# Fitting a minibinder to a phage head closure protein

A tyrosine sits on a loop just past the end of a beta strand in the target, a phage head closure protein from Bacillota. Arginines and lysines lie around it, the strand carries a methionine, and a nearby helix offers leucines. The binder is a 78-residue miniprotein. Every structure and binding outcome here is computed, and none has been measured.

Target sequence: MRAADTVYFVVKGEDTYNDDTGCYESKEAVKTAASALVTDTGMERMNLLYGGINQKAKTIRLNSQYAEKFDYIEIDGQEYQVDMVRKYRHKMTIEVSGL

Starting binder: GSFLNYFYAAFKEAGLEGPKRVSFDKKEVEEDMEITFPNYSITFTVTKITDDYVEFKTDRGVTFRVDKKDGSKVTIIN

This is the structural model for those sequences.
């Protein structure tokens, strides 16, 4: 598989209390880049997954497993929620939809 | 050509309310493949692929088989 696209696995930052300021501070999100093949989800699969058209649906294919926990995926500056993950021995497929 | 299937019976047996639909192409099925859904703490593993069915085992004590010709035909084993 040629993985010409880049996706980011995003872990949201936690709020932490700063004793010096007396305020909670939000930490920045941590983003981890991965090479992937990103395609628009086909009409047949879209209907089966969502019961209809989802114009923001994407299918992400990686040449290896991504093992770290994350909150959401970012592609070209757009945020996507994960709907389903299929982990194979040496690859991984993630079905996502737009936030 | 895809499985038209519902993991619904496996979720119900585990005492969970799962996604309403689960589907994937027959070409996407491999032995030892794991399937997860965010916000659900259940993992499905493909444990056996035969000419007639695909067998899944969950980490919640449920095993089920999905017919390869009729993906809506699901048999729960124990």
């Amino acid at each position: 598989m040629r993985a010409a696209d880049t996706v980011y696995f995003v872990v949201k930052g936690e709020d932490t209390y700063n004793d010096d300021t007396g305020c909670y501070e939000s930490k920045e999100a941590v983003k981890t880049a991965a090479s992937a093949l990103v395609t628009d989800t086909g009409m047949e699969r879209m209907n089966l997954l969502y019961g209809g058209i989802n114009q923001k649906a994407k299918t992400i294919r990686l040449n290896s497993q991504y093992a770290e926990k994350f909150d959401y995926i970012e592609i070209d500056g757009q945020e996507y929620q994960v709907d389903m993950v299929r982990k194979y021995r040496h690859k991984m497929t993630i079905e996502v939809s737009g936030l | 050509g895809s499985f038209l299937n519902y993991f619904y019976a496996a979720f119900k047996e585990a005492g969970l309310e799962g996604p309403k639909r689960v589907s994937f192409d027959k070409k996407e099925v491999e032995e030892d493949m794991e399937i997860t859904f965010p916000n659900y703490s259940i993992t499905f593993t493909v444990t056996k692929i035969t000419d007639d069915y695909v067998e899944f085992k969950t980490d919640r004590g449920v095993t089920f088989r999905v017919d390869k010709k009729d993906g809506s035909k699901v048999t729960i084993i124990n």

In the starting model, binder Glu34 and Thr36 pair backbone to backbone with target Lys87 and Val85. Binder Glu30 and Met33 rest against that tyrosine, Tyr88, while binder loops reach Leu48 on the target helix. Each design is made from, and compared with, the best one so far, called the parent. All mutations are in the binder.

## Along the target strand

The first design has alanine in place of Glu30, phenylalanine in place of Met33 and aspartate in place of Glu34. In the parent, Glu30 touches target Tyr88 and forms a salt bridge with Lys91, Met33 lies against target Arg86 and Tyr88, and Glu34 pairs with target Lys87. Together the mutations seem to diminish predicted affinity sharply, so the parent stays. The model cannot place this binder reliably. Aspartate's poor fit to strands may contribute, but no mutation can be singled out.

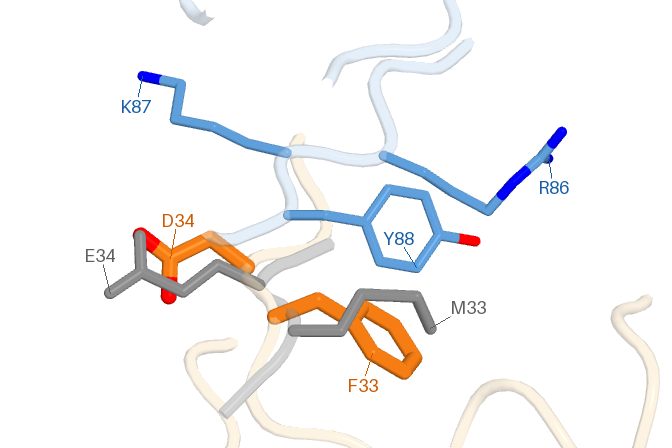
Phenylalanine in place of Met33 and aspartate in place of Glu34 near target Arg86, Lys87 and Tyr88, with old side chains gray, new ones orange and target residues blue. Throughout, dashed lines are the polar contacts of just the one model drawn; the text counts only contacts that most of the models share.

Next is isoleucine in place of Phe24, a loop residue lying against target Met84 and Arg86. This form is predicted to perform better than the parent and takes over that role. Ile24 only grazes those residues, but binder Phe3 now settles against Glu44, Arg45 and Leu48 on the target helix. The smaller side chain may let the rest of the binder seat more closely.

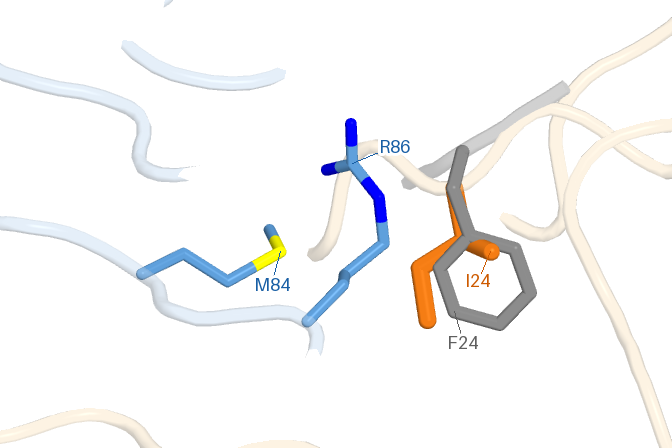
Isoleucine in place of Phe24, beside target Met84 and Arg86.

## Between the helix and the tyrosine loop

This design combines leucine in place of Ser23, aspartate in place of Glu30 and methionine in place of Phe37. Ser23 touches target Arg45 and Leu48, Glu30 reaches target Tyr88 and Lys91, and Phe37 covers target Met84. Predicted affinity decreases relative to the parent, and the set is dropped. Leu23 adds target Leu49 and Met37 keeps Met84, but Asp30 loses Lys91. Binder Glu28 also loses its backbone hydrogen bond to target Tyr88, and Glu34 its salt bridge to target Lys87. The shortened acid is a plausible cause, though it is not isolated here.

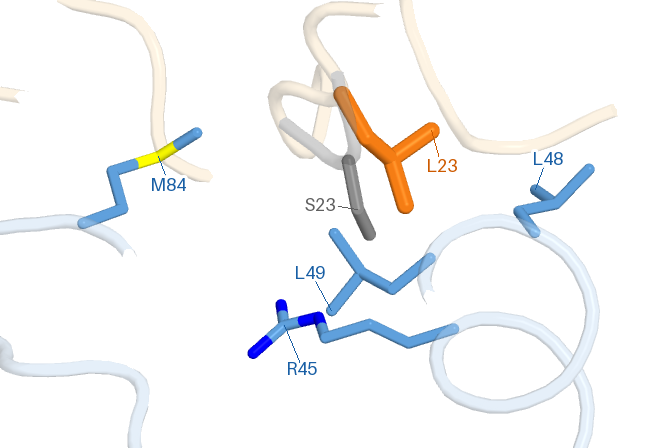
Leucine in place of Ser23, with target Arg45, Leu48, Leu49 and Met84.

Now take isoleucine in place of Val22, glutamate in place of Met33 and histidine in place of Ser72. Of the old residues only Met33 has steady partners, target Arg86 and Tyr88. Per the model, the combination probably impairs recognition, and it is not kept. Ile22 reaches target Leu48 and Leu49, and Glu33 forms a salt bridge with Arg86 while staying on Tyr88. However, binder Phe3 leaves target Glu44 and Arg45, and Glu28 loses target Arg61. The new contacts may come at the expense of existing ones.

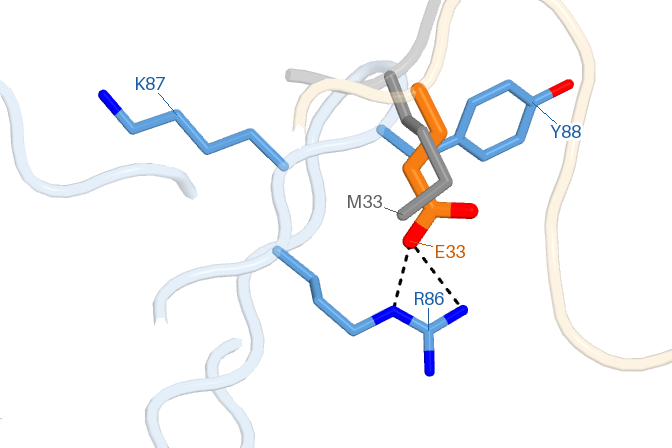
Glutamate in place of Met33, near target Arg86, Lys87 and Tyr88.

Aspartate in place of Glu30, on its own, shortens the loop side chain that meets target Tyr88 and Lys91. Introduced into this binder, it is a predicted setback for binding. Asp30 still touches the tyrosine but no longer pairs with the lysine. Since the charge is unchanged, glutamate's extra reach is probably what matters.

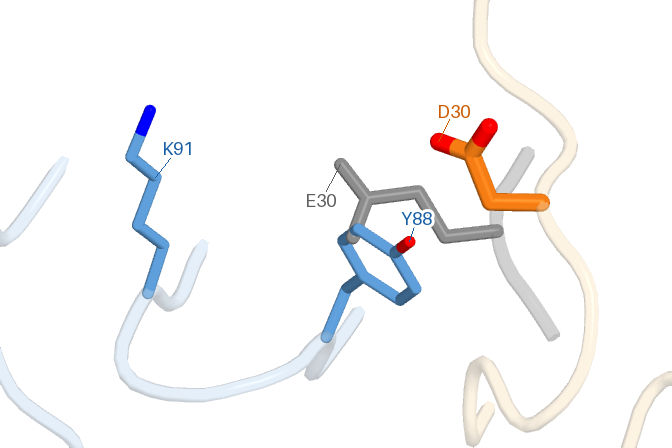
Aspartate in place of Glu30, beside target Tyr88 and Lys91.

Tryptophan in place of Met33 puts a large ring where a flexible chain lies against target Arg86 and Tyr88. It is expected to weaken the complex greatly, so methionine stays. Trp33 keeps both partners, but binder Glu28 loses its backbone hydrogen bond to Tyr88, and Phe3 loses target Arg45. Although aromatic rings often stack well on arginine and tyrosine, this one may be bulky enough to displace its neighbours.

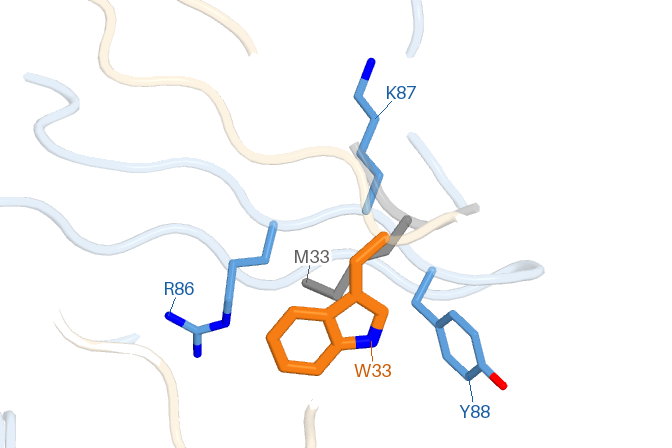
Tryptophan in place of Met33, with target Arg86, Lys87 and Tyr88.

Near the binder's N-terminus, histidine in place of Phe3 changes the ring resting on target Glu44, Arg45 and Leu48. It seems to leave predicted affinity intact, and the parent is retained. His3 keeps Glu44 and Leu48 but not Arg45, while binder Arg21 picks up target Tyr50. A smaller, more polar ring can apparently do much the same job.

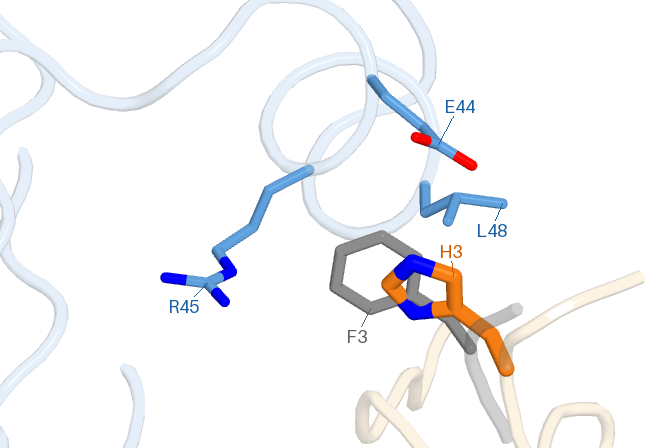
Histidine in place of Phe3, against target Glu44, Arg45 and Leu48.

## Both ends of the paired strand

Here we have glycine in place of Val22, asparagine in place of Asp32 and lysine in place of Pro38. Val22 has no steady partner, Asp32 forms a salt bridge with target Arg89, and Pro38, just beyond the binder strand, sits on target Val82. This form is predicted to perform far worse than the parent. No dependable bound structure emerges, so contacts cannot explain the loss. Adding a glycine while removing a proline might loosen the loops.

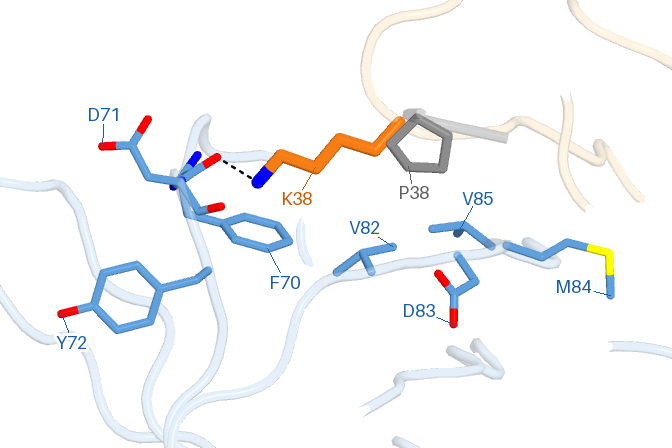
Lysine in place of Pro38, with target residues including Val82, Asp83, Met84 and Val85.

Another design has phenylalanine in place of Glu28, leucine in place of Phe37 and methionine in place of Pro38. From its loop, Glu28 forms salt bridges with target Arg45, Arg61 and Arg86 and a backbone hydrogen bond to Tyr88. Phe37 and Pro38 touch target Met84 and Val82, respectively. Computed affinity decreases steeply, and the binder shifts on the target.

Phe28 lies on target Arg45 and Leu48, with a backbone hydrogen bond to Arg86. Leu37 keeps Met84, and Met38 adds target Val85 and backbone pairing with Asp83. Meanwhile, binder Asp25 approaches the like-charged target Glu44, and Phe3 loses part of its hold on the helix. Removing an acid from an arginine cluster is a likely cost, though the other mutations may share the blame.

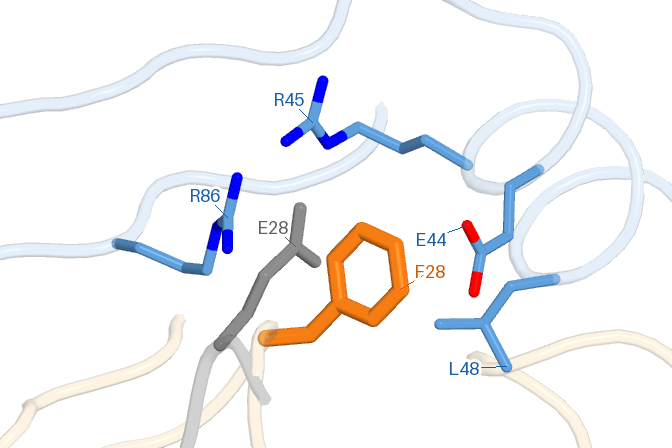
Phenylalanine in place of Glu28, with the old binder overlaid on the new pose near target Glu44, Arg45, Leu48 and Arg86.

Next come aspartate in place of Glu30, leucine in place of Pro38 and serine in place of Gly71. Glu30 meets target Tyr88 and Lys91, Pro38 meets target Val82, and Gly71 has no regular contact. Per the model, the set probably impairs recognition severely. There is no trustworthy pose to inspect. Asp30 already hurts alone, and the larger drop suggests a further cost from the other mutations.

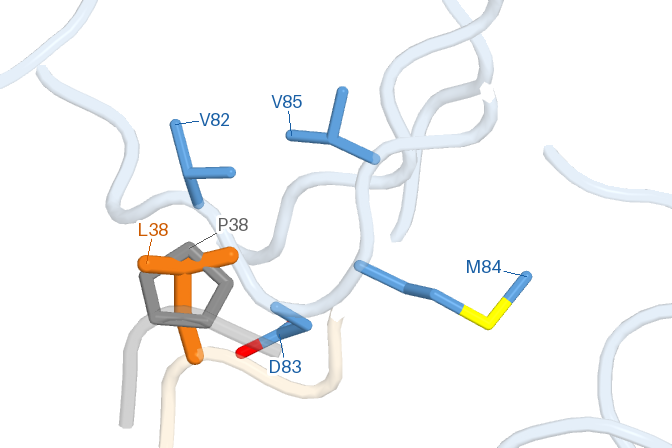
Leucine in place of Pro38, beside target Val82 through Val85.

Consider tyrosine in place of Ser23, aspartate in place of Glu28 and glutamate in place of Met33. The old residues contact, in order, the target helix, its arginine cluster, and its Arg86 and Tyr88. The combination is a predicted setback for binding. Tyr23 adds target Leu49 and Glu33 pairs with Arg86, but Asp28 makes only a backbone hydrogen bond to Arg86. Aspartate may be too short for the salt bridges that glutamate makes, although its effect is not separated from the rest.

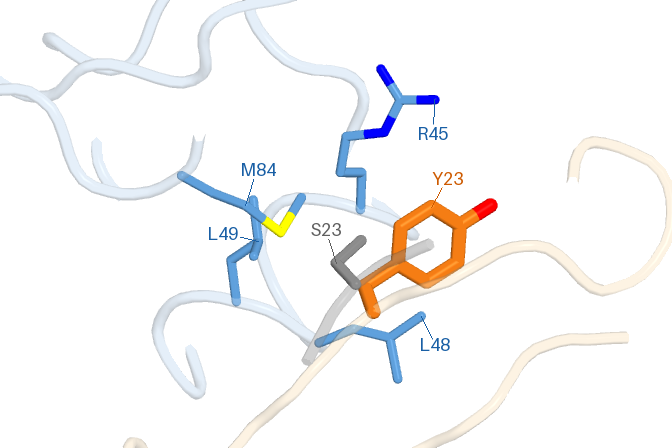
Tyrosine in place of Ser23, with target Arg45, Leu48, Leu49 and Met84.

The following design carries valine in place of Phe3, serine in place of Glu30 and glutamine in place of Met33. Phe3 lies on the target helix, while Glu30 and Met33 share target Tyr88 and reach Lys91 and Arg86, respectively. These mutations are expected to weaken the complex greatly. Val3 merely brushes target Glu44, and Ser30 hardly reaches Tyr88. Gln33 touches and hydrogen bonds to Tyr88 but leaves Arg86. Thinner packing on both helix and loop probably outweighs the new bond.

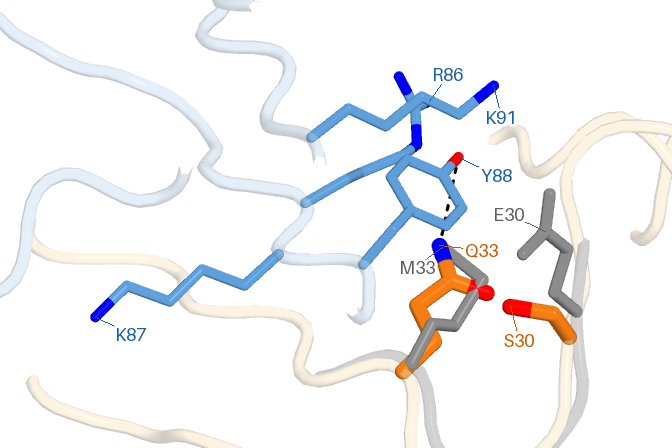
Glutamine in place of Met33 and serine in place of Glu30, near target Arg86, Lys87, Tyr88 and Lys91.

Tyrosine in place of Pro38 changes only the residue sitting on target Val82. It seems to diminish predicted affinity, so the Ile24 design remains the parent. Tyr38 keeps Val82 and adds target Val85 and a backbone hydrogen bond with Asp83, while binder Glu34 loses its salt bridge to target Lys87. Proline's rigidity at the end of the strand may be worth more than those additions, which would fit the other replacements here too.

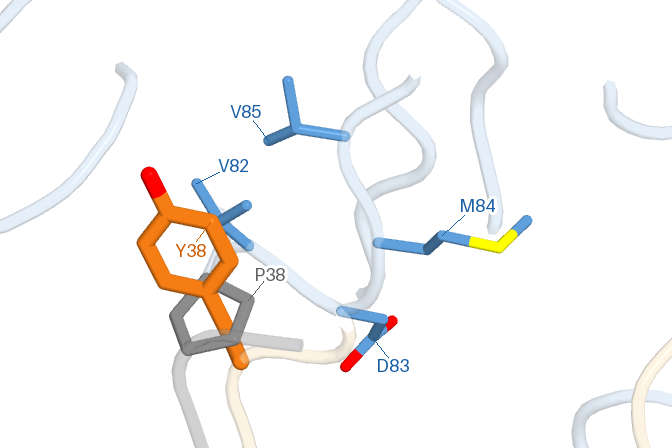
Tyrosine in place of Pro38, beside target Val82 through Val85.

## The binder loops and their surroundings

This design puts leucine in place of Ser23, glycine in place of Asp32 and methionine in place of Phe37. Ser23 touches target Arg45 and Leu48, Asp32 pairs with target Arg89, and Phe37 covers target Met84. Predicted affinity increases, and all three mutations pass into the new parent.

Leu23 lies across target Arg45, Leu48 and Leu49, with a backbone hydrogen bond to Arg45. Met37 keeps Met84, and Gly32 has no steady contact. Binder Ser2 gains hydrogen bonds to target Glu44, and Arg21 bonds to the backbone of target Leu48. Salt bridges to target Arg45, Lys87 and Arg89 disappear, so a closer fit to the helix plausibly compensates. Leu23 and Met37 also appear in the losing design with Asp30. Keeping Glu30, gaining Gly32 or both could make the difference.

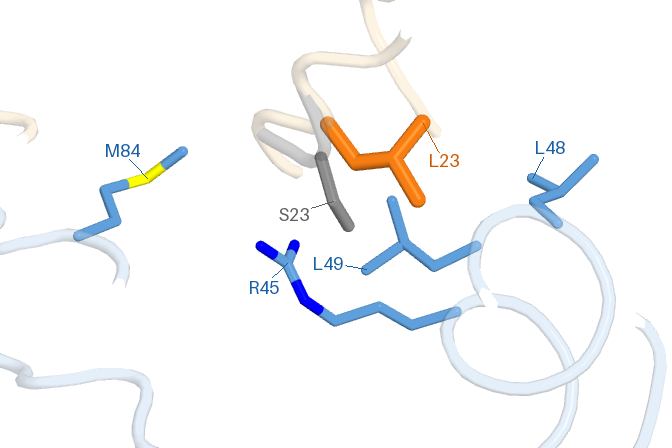
Leucine in place of Ser23, near target Arg45, Leu48, Leu49 and Met84.

On that parent come asparagine in place of Ser2, proline in place of Val22 and isoleucine in place of Val54. Ser2 hydrogen bonds to target Glu44, Val22 skims target Met84, and Val54, on another binder strand, has no steady partner. Per the model, these probably impair recognition, and they are discarded. Asn2 lets go of Glu44, and binder Phe3 and Leu23 lose target Arg45. Pro22 touches target Leu48, and Arg21 reaches target Leu49, Tyr50 and Gly51. Contact seems to move along the helix, apparently a poor trade.

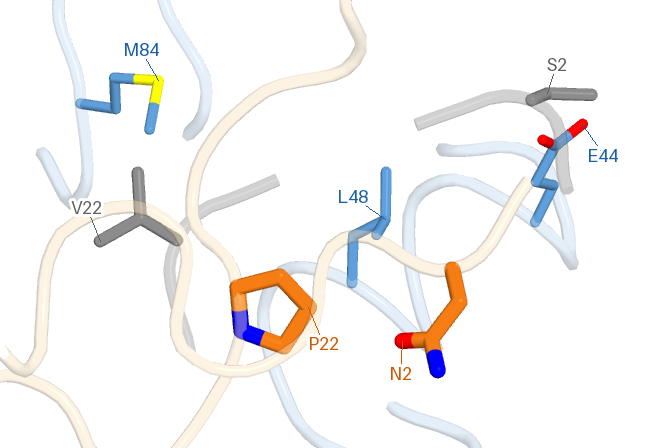
Proline in place of Val22 and asparagine in place of Ser2, with target Glu44, Leu48 and Met84.

Serine in place of Gly1 alters the binder's first residue, which only brushes target Glu44. It is a large predicted setback for binding. Ser1 makes no lasting contact, binder Ser2 and Leu23 lose their backbone hydrogen bonds to the helix, and Ile24 comes off target Met84. Binder Arg21 gains packing against target Leu48, and Glu28 regains target Arg45. Glycine may give the terminus the freedom to seat against the helix.

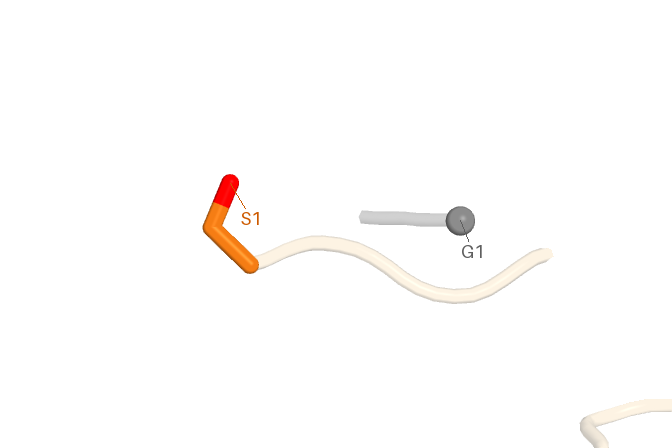
Serine in place of Gly1, with the old binder overlaid on the new pose and no target residue near enough to draw.

Aspartate in place of Glu30 returns in this parent, where Glu30 touches target Tyr88 without a salt bridge to Lys91. It is expected to weaken the complex, and glutamate stays. Asp30 remains on Tyr88 and binder Ile35 gains target Arg86, but Glu28 loses its backbone hydrogen bond to Tyr88. The lysine therefore cannot be the whole explanation, and the longer side chain may also help position the binder loop.

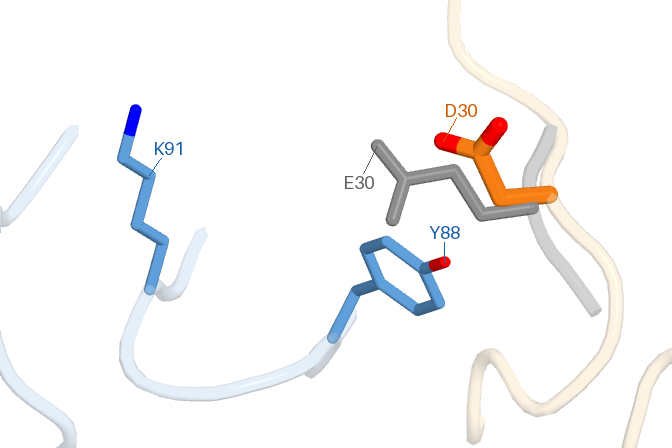
Aspartate in place of Glu30, shown with target Tyr88 and Lys91.

Leucine in place of Ala14 enlarges a residue in the binder's own helix that has no steady target contact. It seems to diminish predicted affinity and is not kept. Leu14 does not engage the target either, yet binder Ser2 loses its backbone hydrogen bond to target Glu44, and Glu28 comes near the like-charged target Glu95. The effect is presumably indirect, perhaps through the binder's internal packing.

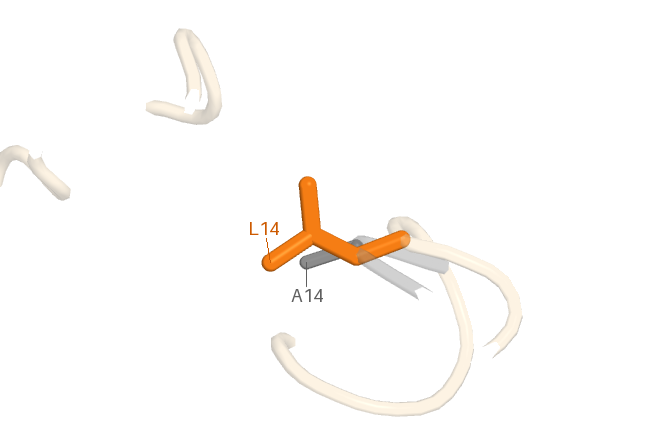
Leucine in place of Ala14, with no target residue close enough to show.

## What this target wants

The best design has leucine in place of Ser23, isoleucine in place of Phe24, glycine in place of Asp32 and methionine in place of Phe37. It is predicted to bind far better than the start, with a confidently modelled interface.

Final binder: GSFLNYFYAAFKEAGLEGPKRVLIDKKEVEEGMEITMPNYSITFTVTKITDDYVEFKTDRGVTFRVDKKDGSKVTIIN

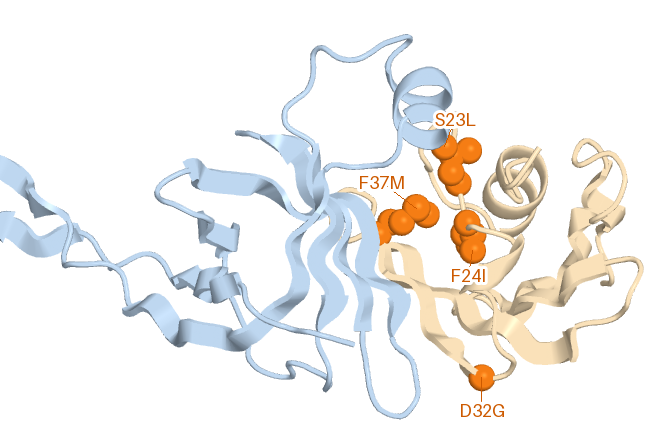
The whole final complex, with the target pale blue, the binder pale orange and side chains that differ from the start as orange spheres.

The predictions favor a binder strand that pairs with target Lys87 and Val85 through positions 34 and 36, with nonpolar Ile24, Ile35 and Met37 around target Met84. Against the target helix, they favor a ring at binder position 3, an unchanged Gly1 and Ser2 beside target Glu44, and, in the company of Gly32 and Met37, a leucine at 23 across target Leu48 and Leu49.

Near the tyrosine, they favor long, flexible side chains: binder Glu28 reaching target Arg61 and Arg86, and binder Glu30 and Met33 against target Tyr88. The case for Glu28 rests on its contacts and on combined mutations. Single mutations argue more directly against shortening Glu30 to aspartate, and against tryptophan at 33, tyrosine in place of Pro38, serine at 1 and leucine at 14. Several designs gain local contacts and still lose predicted affinity, so judge each mutation by how the whole binder sits on the target's helix, strand and loop.